# Designing a nanobody against an SgcJ/EcaC family oxidoreductase

The target is a bacterial SgcJ/EcaC family oxidoreductase.

Target sequence: MDLDSSIESIVSTIENGWNEKKGEKYAEAFTEDAEFISITGKYLSGKNEITEWHNDIFEGVYSNTMLKVTVERTRQITDEIASVDSHFEFLQKGGTYFAPGWVLSHAVLKNTNEGWKILQLNNTVPYEPSR

Starting nanobody, numbered sequentially along the chain: QVQLQESGGGLVQPGGSLRLSCAASGSISSIFIMGWYRQVPGKERELVATITNAGAPHFADSARGRFTISRGNAKNTVYLQMNNLKPEDTAVYYCWSLNAGEKLTSTWGQGTQVTVSS

Here is the predicted structure of the unmutated complex.
């Protein structure tokens, strides 16, 4: 499967998992040994920890939110490794932002026998100076 | 448990300025983000601005360029400086925090009224 089609599938998977509040669906976009660093610096190792963390926030602070992912940059580095930079927007049901509004997400993708999957994902609240 | 206390709301003319303050107490070491939402009657609360414990600010489009957000020296107080206020900025402004303890939780303040009217 070409990289662009896989990225579209990954984006759809993580949006649907978030919007359905299902950590296991969200985590389907990841490899079994994937690593995840949250905006608070919490380190999640492996698909099970990624699932459990997302189920926890879906039952709590993010229970009434929607996720919208917009891909900004794609770089194929090798036949087996790519990176994707995205904006993750956190929205309320009416379409306004839920804090922190949005984050920059950097994903490293690995081409596996099952297609491209997320091997590493880091989320950052970007500095946005007042003007 | 985190508690938030807002102050600084009031009546101001269009083009004017206000400074909102929010003081946090309780388990303040867990606070990762502090910020402000606002609510117009009949609408959902909307994000205005946030600031992380490292000082990274973020703004809604309606606030960008007109509002600034900062943390006090003790890091348990957040300020929203609102300049060039417009009638559409009229709302109840709520302080809010994202708390990164064992679980990710949030806290709301009681709200302070801002009215922009000639």
């Amino acid at each position: 499967m070409d990289l662009d089609s896989s990225i579209e599938s990954i984006v759809s998977t993580i949006e649907n998992g978030w919007n359905e509040k299902k950590g296991e669906k969200y985590a389907e976009a990841f490899t079994e040994d994937a690593e995840f660093i949250s905006i608070t610096g919490k380190y999640l190792s492996g698909k099970n920890e990624i699932t459990e963390w997302h189920n926890d926030i879906f039952e709590g602070v993010y229970s009434n939110t929607m996720l919208k992912v917009t891909v900004e940059r794609t770089r194929q580095i090798t036949d087996e490794i790519a990176s994707v930079d995205s904006h993750f927007e956190f929205l309320q049901k009416g379409g306004t932002y839920f804090a922190p509004g949005w984050v920059l997400s950097h994903a490293v993708l690995k081409n596996t026998n099952e297609g491209w999957k997320i091997l590493q994902l880091n989320n950052t609240v970007p500095y946005e100076p007042s003007r | 448990q985190v508690q938030l206390q807002e102050s600084g709301g009031g009546l101001v003319q269009p083009g004017g300025s206000l400074r909102l303050s929010c003081a946090a107490s309780g388990s303040i070491s867990s606070i990762f983000i502090m910020g402000w939402y606002r609510q117009v009657p009949g609408k959902e609360r909307e994000l205005v601005a946030t600031i992380t414990n490292a000082g990274a600010p973020h703004f809604a489009d309606s606030a960008r360029g007109r509002f600034t957000i900062s943390r006090g020296n003790a890091k348990n107080t957040v300020y929203l400086q609102m300049n060039n206020l417009k009638p559409e900025d009229t709302a109840v402004y709520y302080c809010w925090s994202l708390n990164a303890g064992e679980k990710l939780t949030s806290t709301w303040g009681q709200g302070t009224q801002v009215t922009v009217s000639s």

Every structure and outcome here is a computed prediction, with no laboratory measurement behind it.

## Round 1

Once F32I/T52V/A100N/S106R is introduced, the nanobody becomes a far weaker predicted binder. Beforehand, binder Phe32 rests on target Ile39 and Thr40, binder Ala100 on target Thr40, and binder Thr52 on target Val125. The variant cannot be placed reliably on the target, so no single mutation can be blamed. The starting sequence remains the working design.

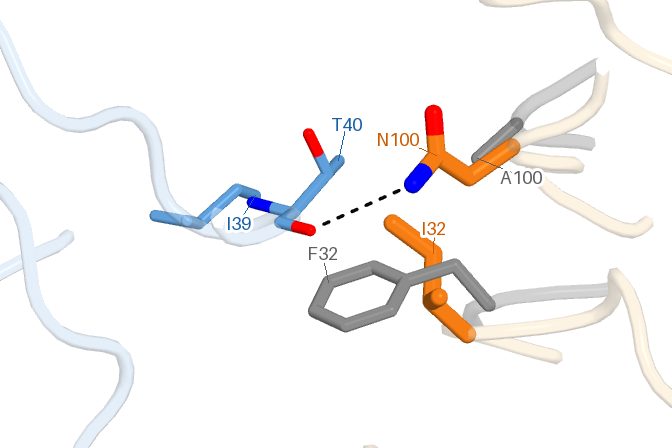
F32I and A100N beside target Ile39 and Thr40, with old side chains gray, new ones orange and target residues blue. Only one of the repeated predictions is pictured each time, with dashes for its possible hydrogen bonds; the text goes by what most predictions agree on, which may be fewer bonds.

## Round 2

In mutant F59L/S106L, predicted binding is diminished. Binder Leu106 reaches target Val61 and Phe98, but binder position 59 loses its backbone hydrogen bond to target Glu128. The binder's Tyr37 and Glu46 also lose their packing along target Thr96 to Ala99, which may outweigh the added hydrophobic contact.

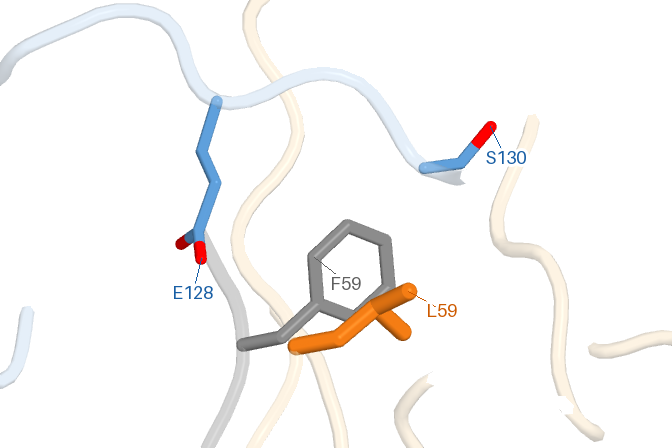
F59L with target Glu128 and Ser130.

## Round 3

The F32L/H58Y variant is predicted to bind less tightly than the working design. The smaller binder Leu32 keeps target Thr40 but gives up Ile39. Binder Tyr58 lies against target Gly101 and Trp102, without histidine's hydrogen bond to the target Pro100 backbone. Either loss could matter.

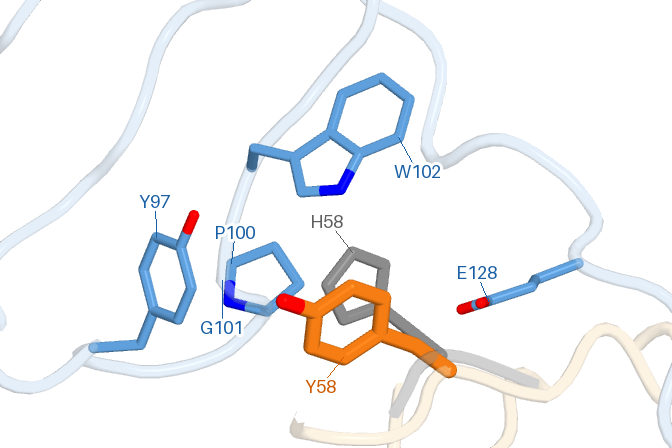
H58Y near target Pro100, Gly101 and Trp102.

## Round 4

The double mutation T52Y/L98M weakens modelled binding. Binder Tyr52 still meets target Val125, gaining no partner for its bulk, while binder position 98 trades target Val61 for Tyr62. Binder Ile33 and Tyr37 lose packing with target Pro100 and Phe98, respectively, suggesting a disturbed fit.

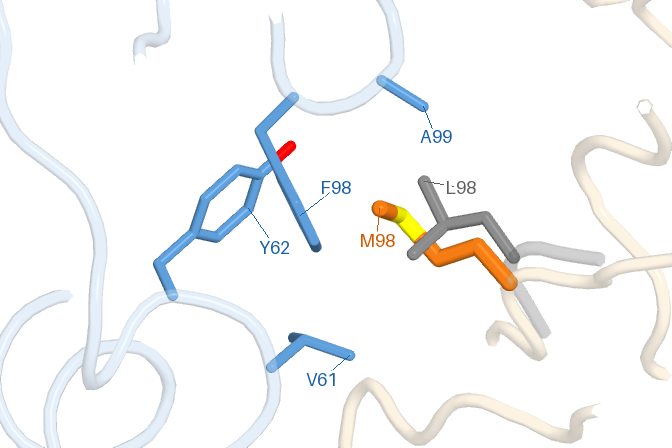
L98M beside target Val61 and Tyr62.

## Round 5

Benchmarked against the working design, I33M/P57K ranks higher for predicted binding. Flexible binder Met33 keeps the contact with target Pro100, and its neighbor Phe32 now reaches target Val125. Binder Lys57 only grazes target Pro129, giving up proline's packing on target Tyr127 and Glu128 and a backbone hydrogen bond. These contacts do not readily explain the gain. Both mutations are carried forward.

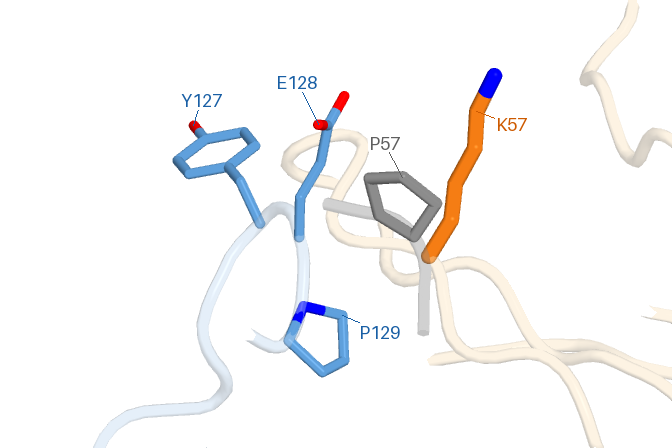
P57K with target Tyr127, Glu128 and Pro129.

## Round 6

Taken as a pair, T50V/S106R appears to disfavor predicted binding strongly. Binder Val50 gains packing on target Ala99, and binder Arg106 stays against target Val61, putting a charge beside a nonpolar side chain. Binder Glu44 loses target Gln92 and Gly94, and binder Trp96 loses target Phe98, so the cost may extend beyond the mutated sites.

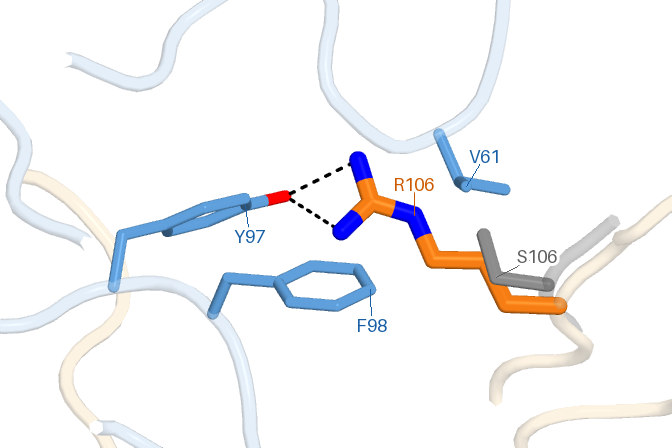
S106R near target Val61, Tyr97 and Phe98.

## Round 7

Once M33I/A54G/K57W/H58L is introduced, predicted binding becomes neither tighter nor weaker. Binder Trp57 spreads its ring over target Trp102, Tyr127 and Glu128, but binder position 54 loses a backbone hydrogen bond to target Tyr127, and binder Leu58 finds no lasting partner. Gains and losses may cancel. The working design is unchanged.

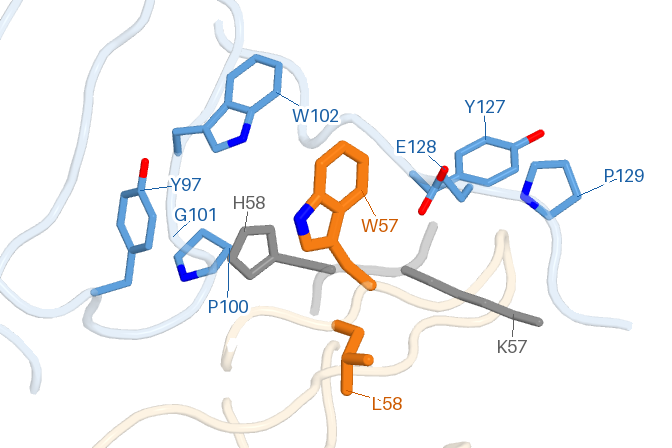
K57W and H58L among target Trp102, Tyr127 and Glu128.

## Round 8

In mutant F32L/L98W/E102F/S106Y, computed binding is sharply diminished. No dependable binding arrangement emerges, so the new contacts are unknown. Binder Phe32 had covered target Ile39, Thr40 and Val125, while binder Leu98 and Ser106 shared target Val61. Two large rings might crowd that valine.

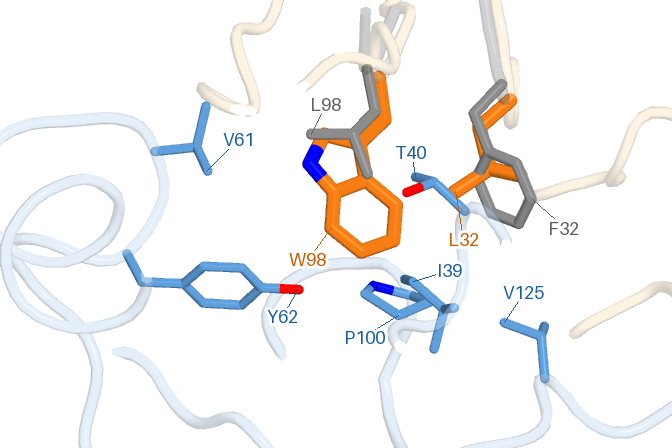
L98W and F32L with target Ile39, Thr40, Val61 and Val125.

## Round 9

The M33E/T105L variant is expected to bind far less tightly than the working design. Binder Glu33 still lies on target Pro100, but burying a carboxylate against a nonpolar ring is probably costly. Binder Leu105, like the threonine before it, only brushes target Val61. Binder Phe32 also loses target Val125, and binder Glu44 loses target Gln92 and Gly94.

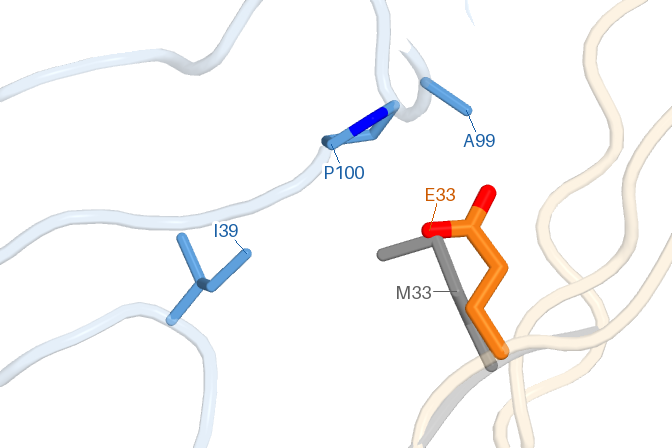
M33E near target Ile39, Ala99 and Pro100.

## Round 10

The quadruple mutation T52I/N53G/G55I/S106Q strengthens predicted binding. Binder Ile55 packs against target Tyr127, which glycine hardly reached, and binder Ile52 offers target Val125 a fully nonpolar partner. Binder Gln106 keeps target Val61, binder Gly53 makes no stable contact, and binder Lys57 gains a hydrogen bond to the target Pro100 backbone. Better hydrophobic coverage is a plausible cause, though no mutation is isolated. All four join the working design.

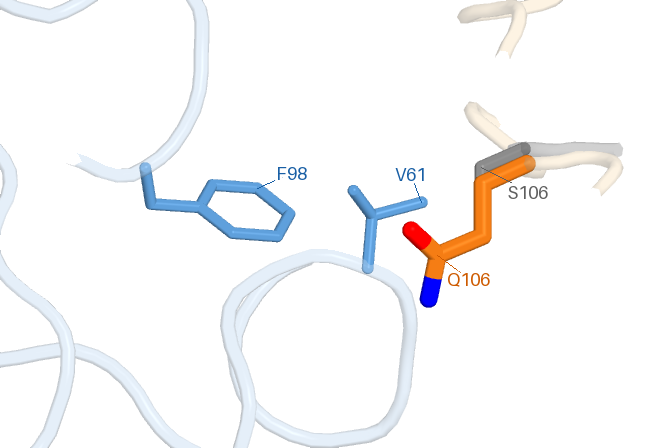
S106Q beside target Val61 and Phe98.

## Round 11

Against the working design, M33W/F59I ranks far lower for predicted binding. Bulky binder Trp33 keeps target Pro100 but exchanges Ala99 for Val125. Binder Ile59 gains a backbone hydrogen bond to target Glu128, yet lacks phenylalanine's packing on target Tyr97 and Gly101. Binder Glu44 also loses hydrogen bonds, hinting at a shifted interface.

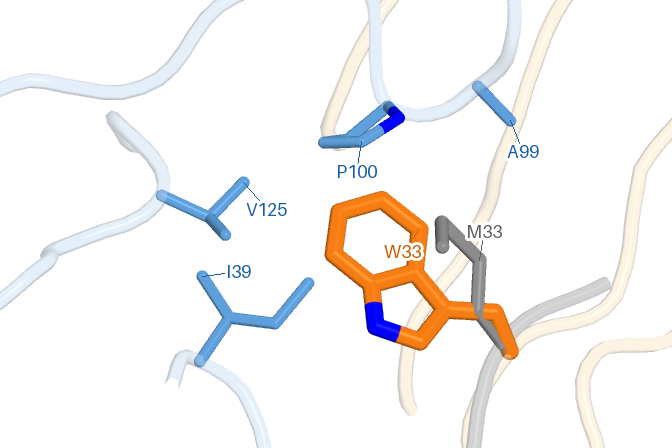
M33W with target Ala99, Pro100 and Val125.

## Round 12

Taken together, A54S/I55G appears to disfavor modelled binding. Binder position 54 has no persistent contact either way, while binder Gly55 gives up most of the contact with target Tyr127. Binder Lys57 also loses its bond to target Pro100. This partial reversal supports a role for the isoleucine, although the serine may contribute.

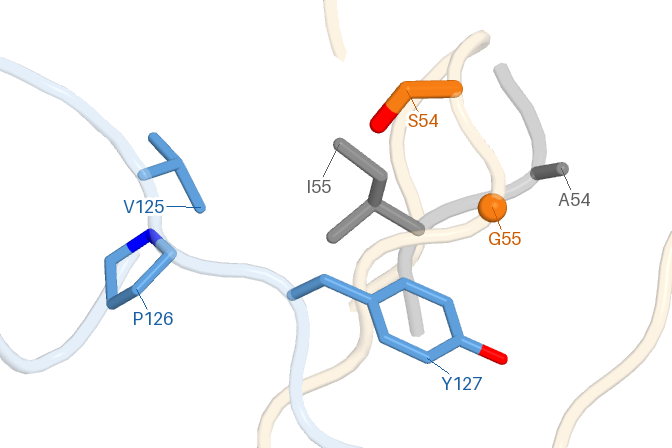
I55G and A54S near target Val125, Pro126 and Tyr127.

## Round 13

Once T50Y/A100V is introduced, the nanobody becomes a tighter predicted binder. Where threonine met only target Ala99, binder Tyr50 covers target Ala99 and Pro100 and hydrogen bonds to that proline's backbone. A ring with a hydroxyl seems well suited to this nonpolar loop with exposed backbone. Binder Val100 keeps target Thr40, and binder Lys57 moves its hydrogen bonding to target Pro126. Both mutations are kept.

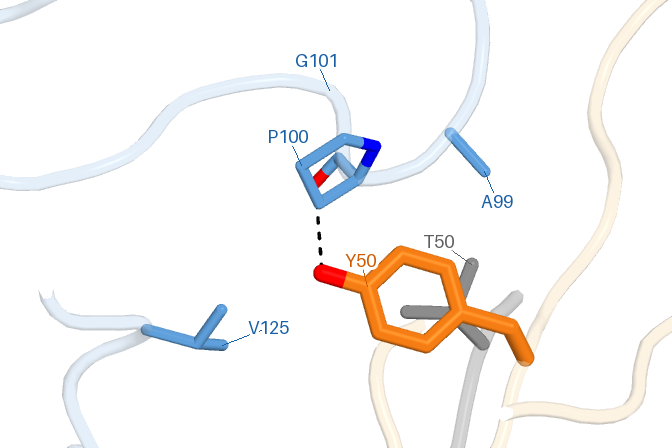
T50Y beside target Ala99, Pro100 and Gly101.

## Round 14

In mutant Y50G/F59Y, predicted binding is greatly diminished. Binder Gly50 has no side chain to replace tyrosine's packing and hydrogen bond. Binder Tyr59 leaves target Tyr97 and Gly101, perhaps because its added hydroxyl fits poorly. Two holds on the same target loop disappear together.

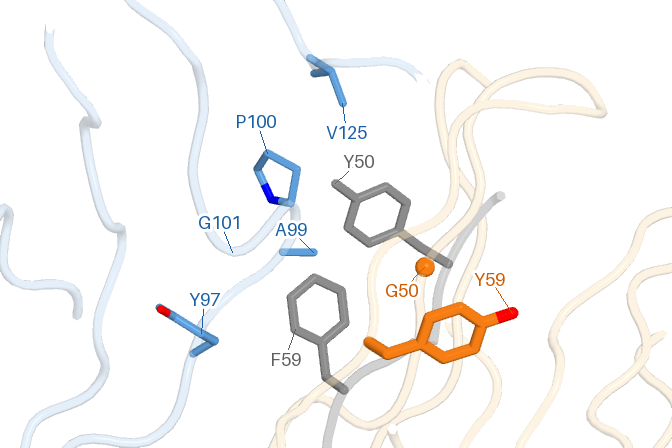
F59Y and Y50G with target Tyr97, Ala99, Pro100 and Gly101.

## Round 15

The F59M/W96V/T105Y/Q106Y variant is computed to bind much less tightly than the working design. Binder Val96 loses the contacts that tryptophan's broad ring made with target Phe98 and Ala99, and binder Met59 loses target Tyr97 and Gly101. Binder Tyr106 does reach target Phe98, apparently without compensating, while binder Tyr105 stays peripheral.

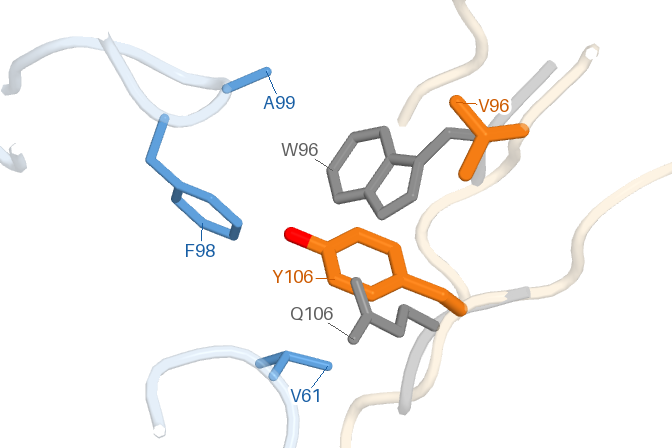
Q106Y and W96V near target Val61, Phe98 and Ala99.

## Round 16

The paired mutation F32W/F59I greatly weakens predicted binding. Binder Trp32 keeps target Ile39 and Thr40 and adds Val125, but binder Ile59 loses target Tyr97 and Gly101. Binder Tyr37, Glu44 and Arg45 shed contacts too. As in round 11, losing the ring at binder position 59 is a suspect, though never tested alone.

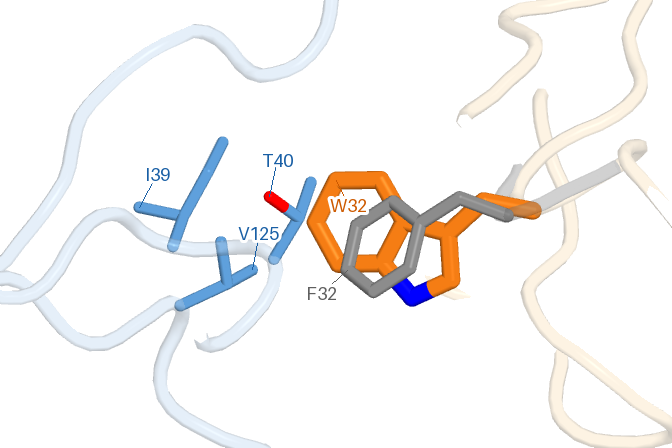
F32W with target Ile39, Thr40 and Val125.

## Round 17

Compared with the working design, Y50T/I52T/A54S/Q106D ranks lower for predicted binding. Binder Thr50 loses target Pro100 and scarcely reaches Ala99, while binder Thr52 no longer holds target Val125. Binder Asp106 puts a charge against target Val61, and binder Ser54 finds no partner. Reduced nonpolar packing probably contributes.

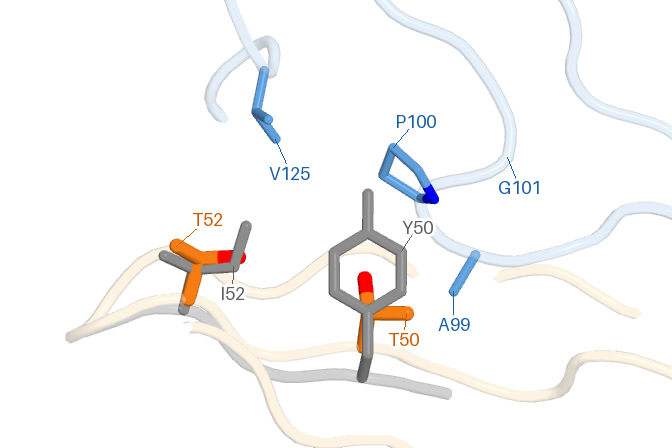
Y50T and I52T beside target Ala99, Pro100 and Val125.

## Round 18

Taken as a pair, I55W/E102Q appears to disfavor predicted binding strongly. Binder Trp55 loses isoleucine's contact with target Tyr127, and binder Glu44, Lys57 and Phe59 lose contacts too, despite a new salt bridge from binder Arg64 to target Glu128. Binder position 102 has no stable contact before or after, so tryptophan's bulk is the likelier cause.

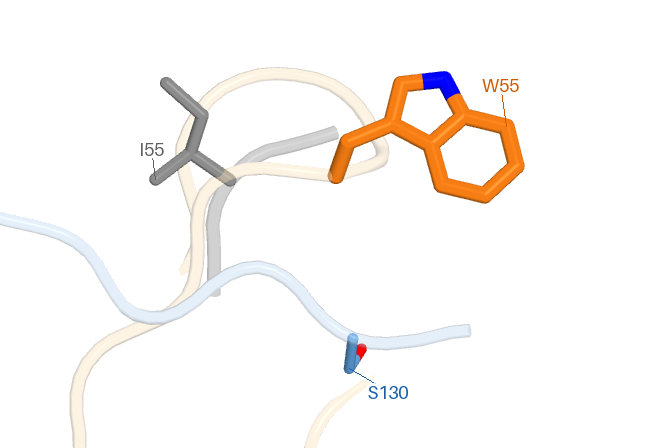
I55W near target Ser130, with the old binder laid onto the new pose.

## The final design

The best design comes from round 13. It carries I33M/T50Y/T52I/N53G/G55I/P57K/A100V/S106Q and is predicted to bind far better than the start, with a confidently modelled interface.

Final sequence: QVQLQESGGGLVQPGGSLRLSCAASGSISSIFMMGWYRQVPGKERELVAYIIGAIAKHFADSARGRFTISRGNAKNTVYLQMNNLKPEDTAVYYCWSLNVGEKLTQTWGQGTQVTVSS

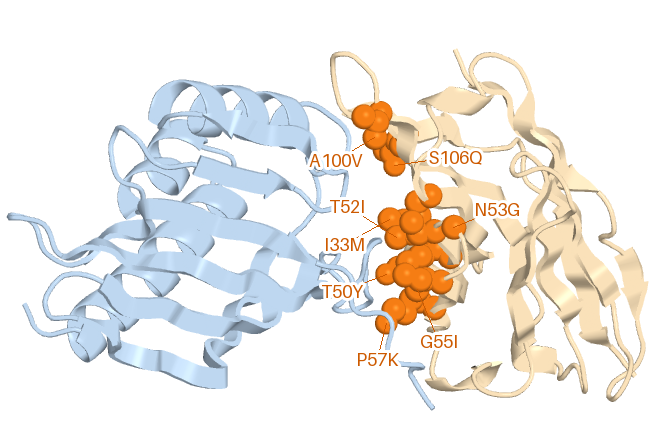
The final complex, with the target pale blue, the binder pale orange and side chains that differ from the start as orange spheres.

## What this target wants from a binder

The predictions favor aromatic coverage of the target loop from Tyr97 to Gly101, supplied by binder Tyr37, Tyr50, Phe59 and Trp96 with help from Leu47. Both binder tyrosines also hydrogen bond to its backbone.

Around this center, they favor nonpolar side chains: binder Phe32 on target Ile39 and Thr40, binder Val100 on target Thr40, binder Ile52 and Ile55 on target Val125 and Tyr127, and binder Leu98 and Leu104 on target Val61 and Ile57. Neutral binder Gln106 also meets target Val61.

Polar contacts complete the interface. Binder Glu44 and the Arg45 backbone hold target Gln92 to Gly94, binder Lys57 bonds to the backbone of target Pro126 and Glu128, and binder Lys103 forms a salt bridge with target Asp56.

The predictions argue against replacing binder Phe32 or Phe59, shrinking binder positions 50, 55 or 96, placing a charge at 33 or 106, and putting tryptophan at 33, 55 or 98. Because every round combines mutations, each of these preferences remains an inference.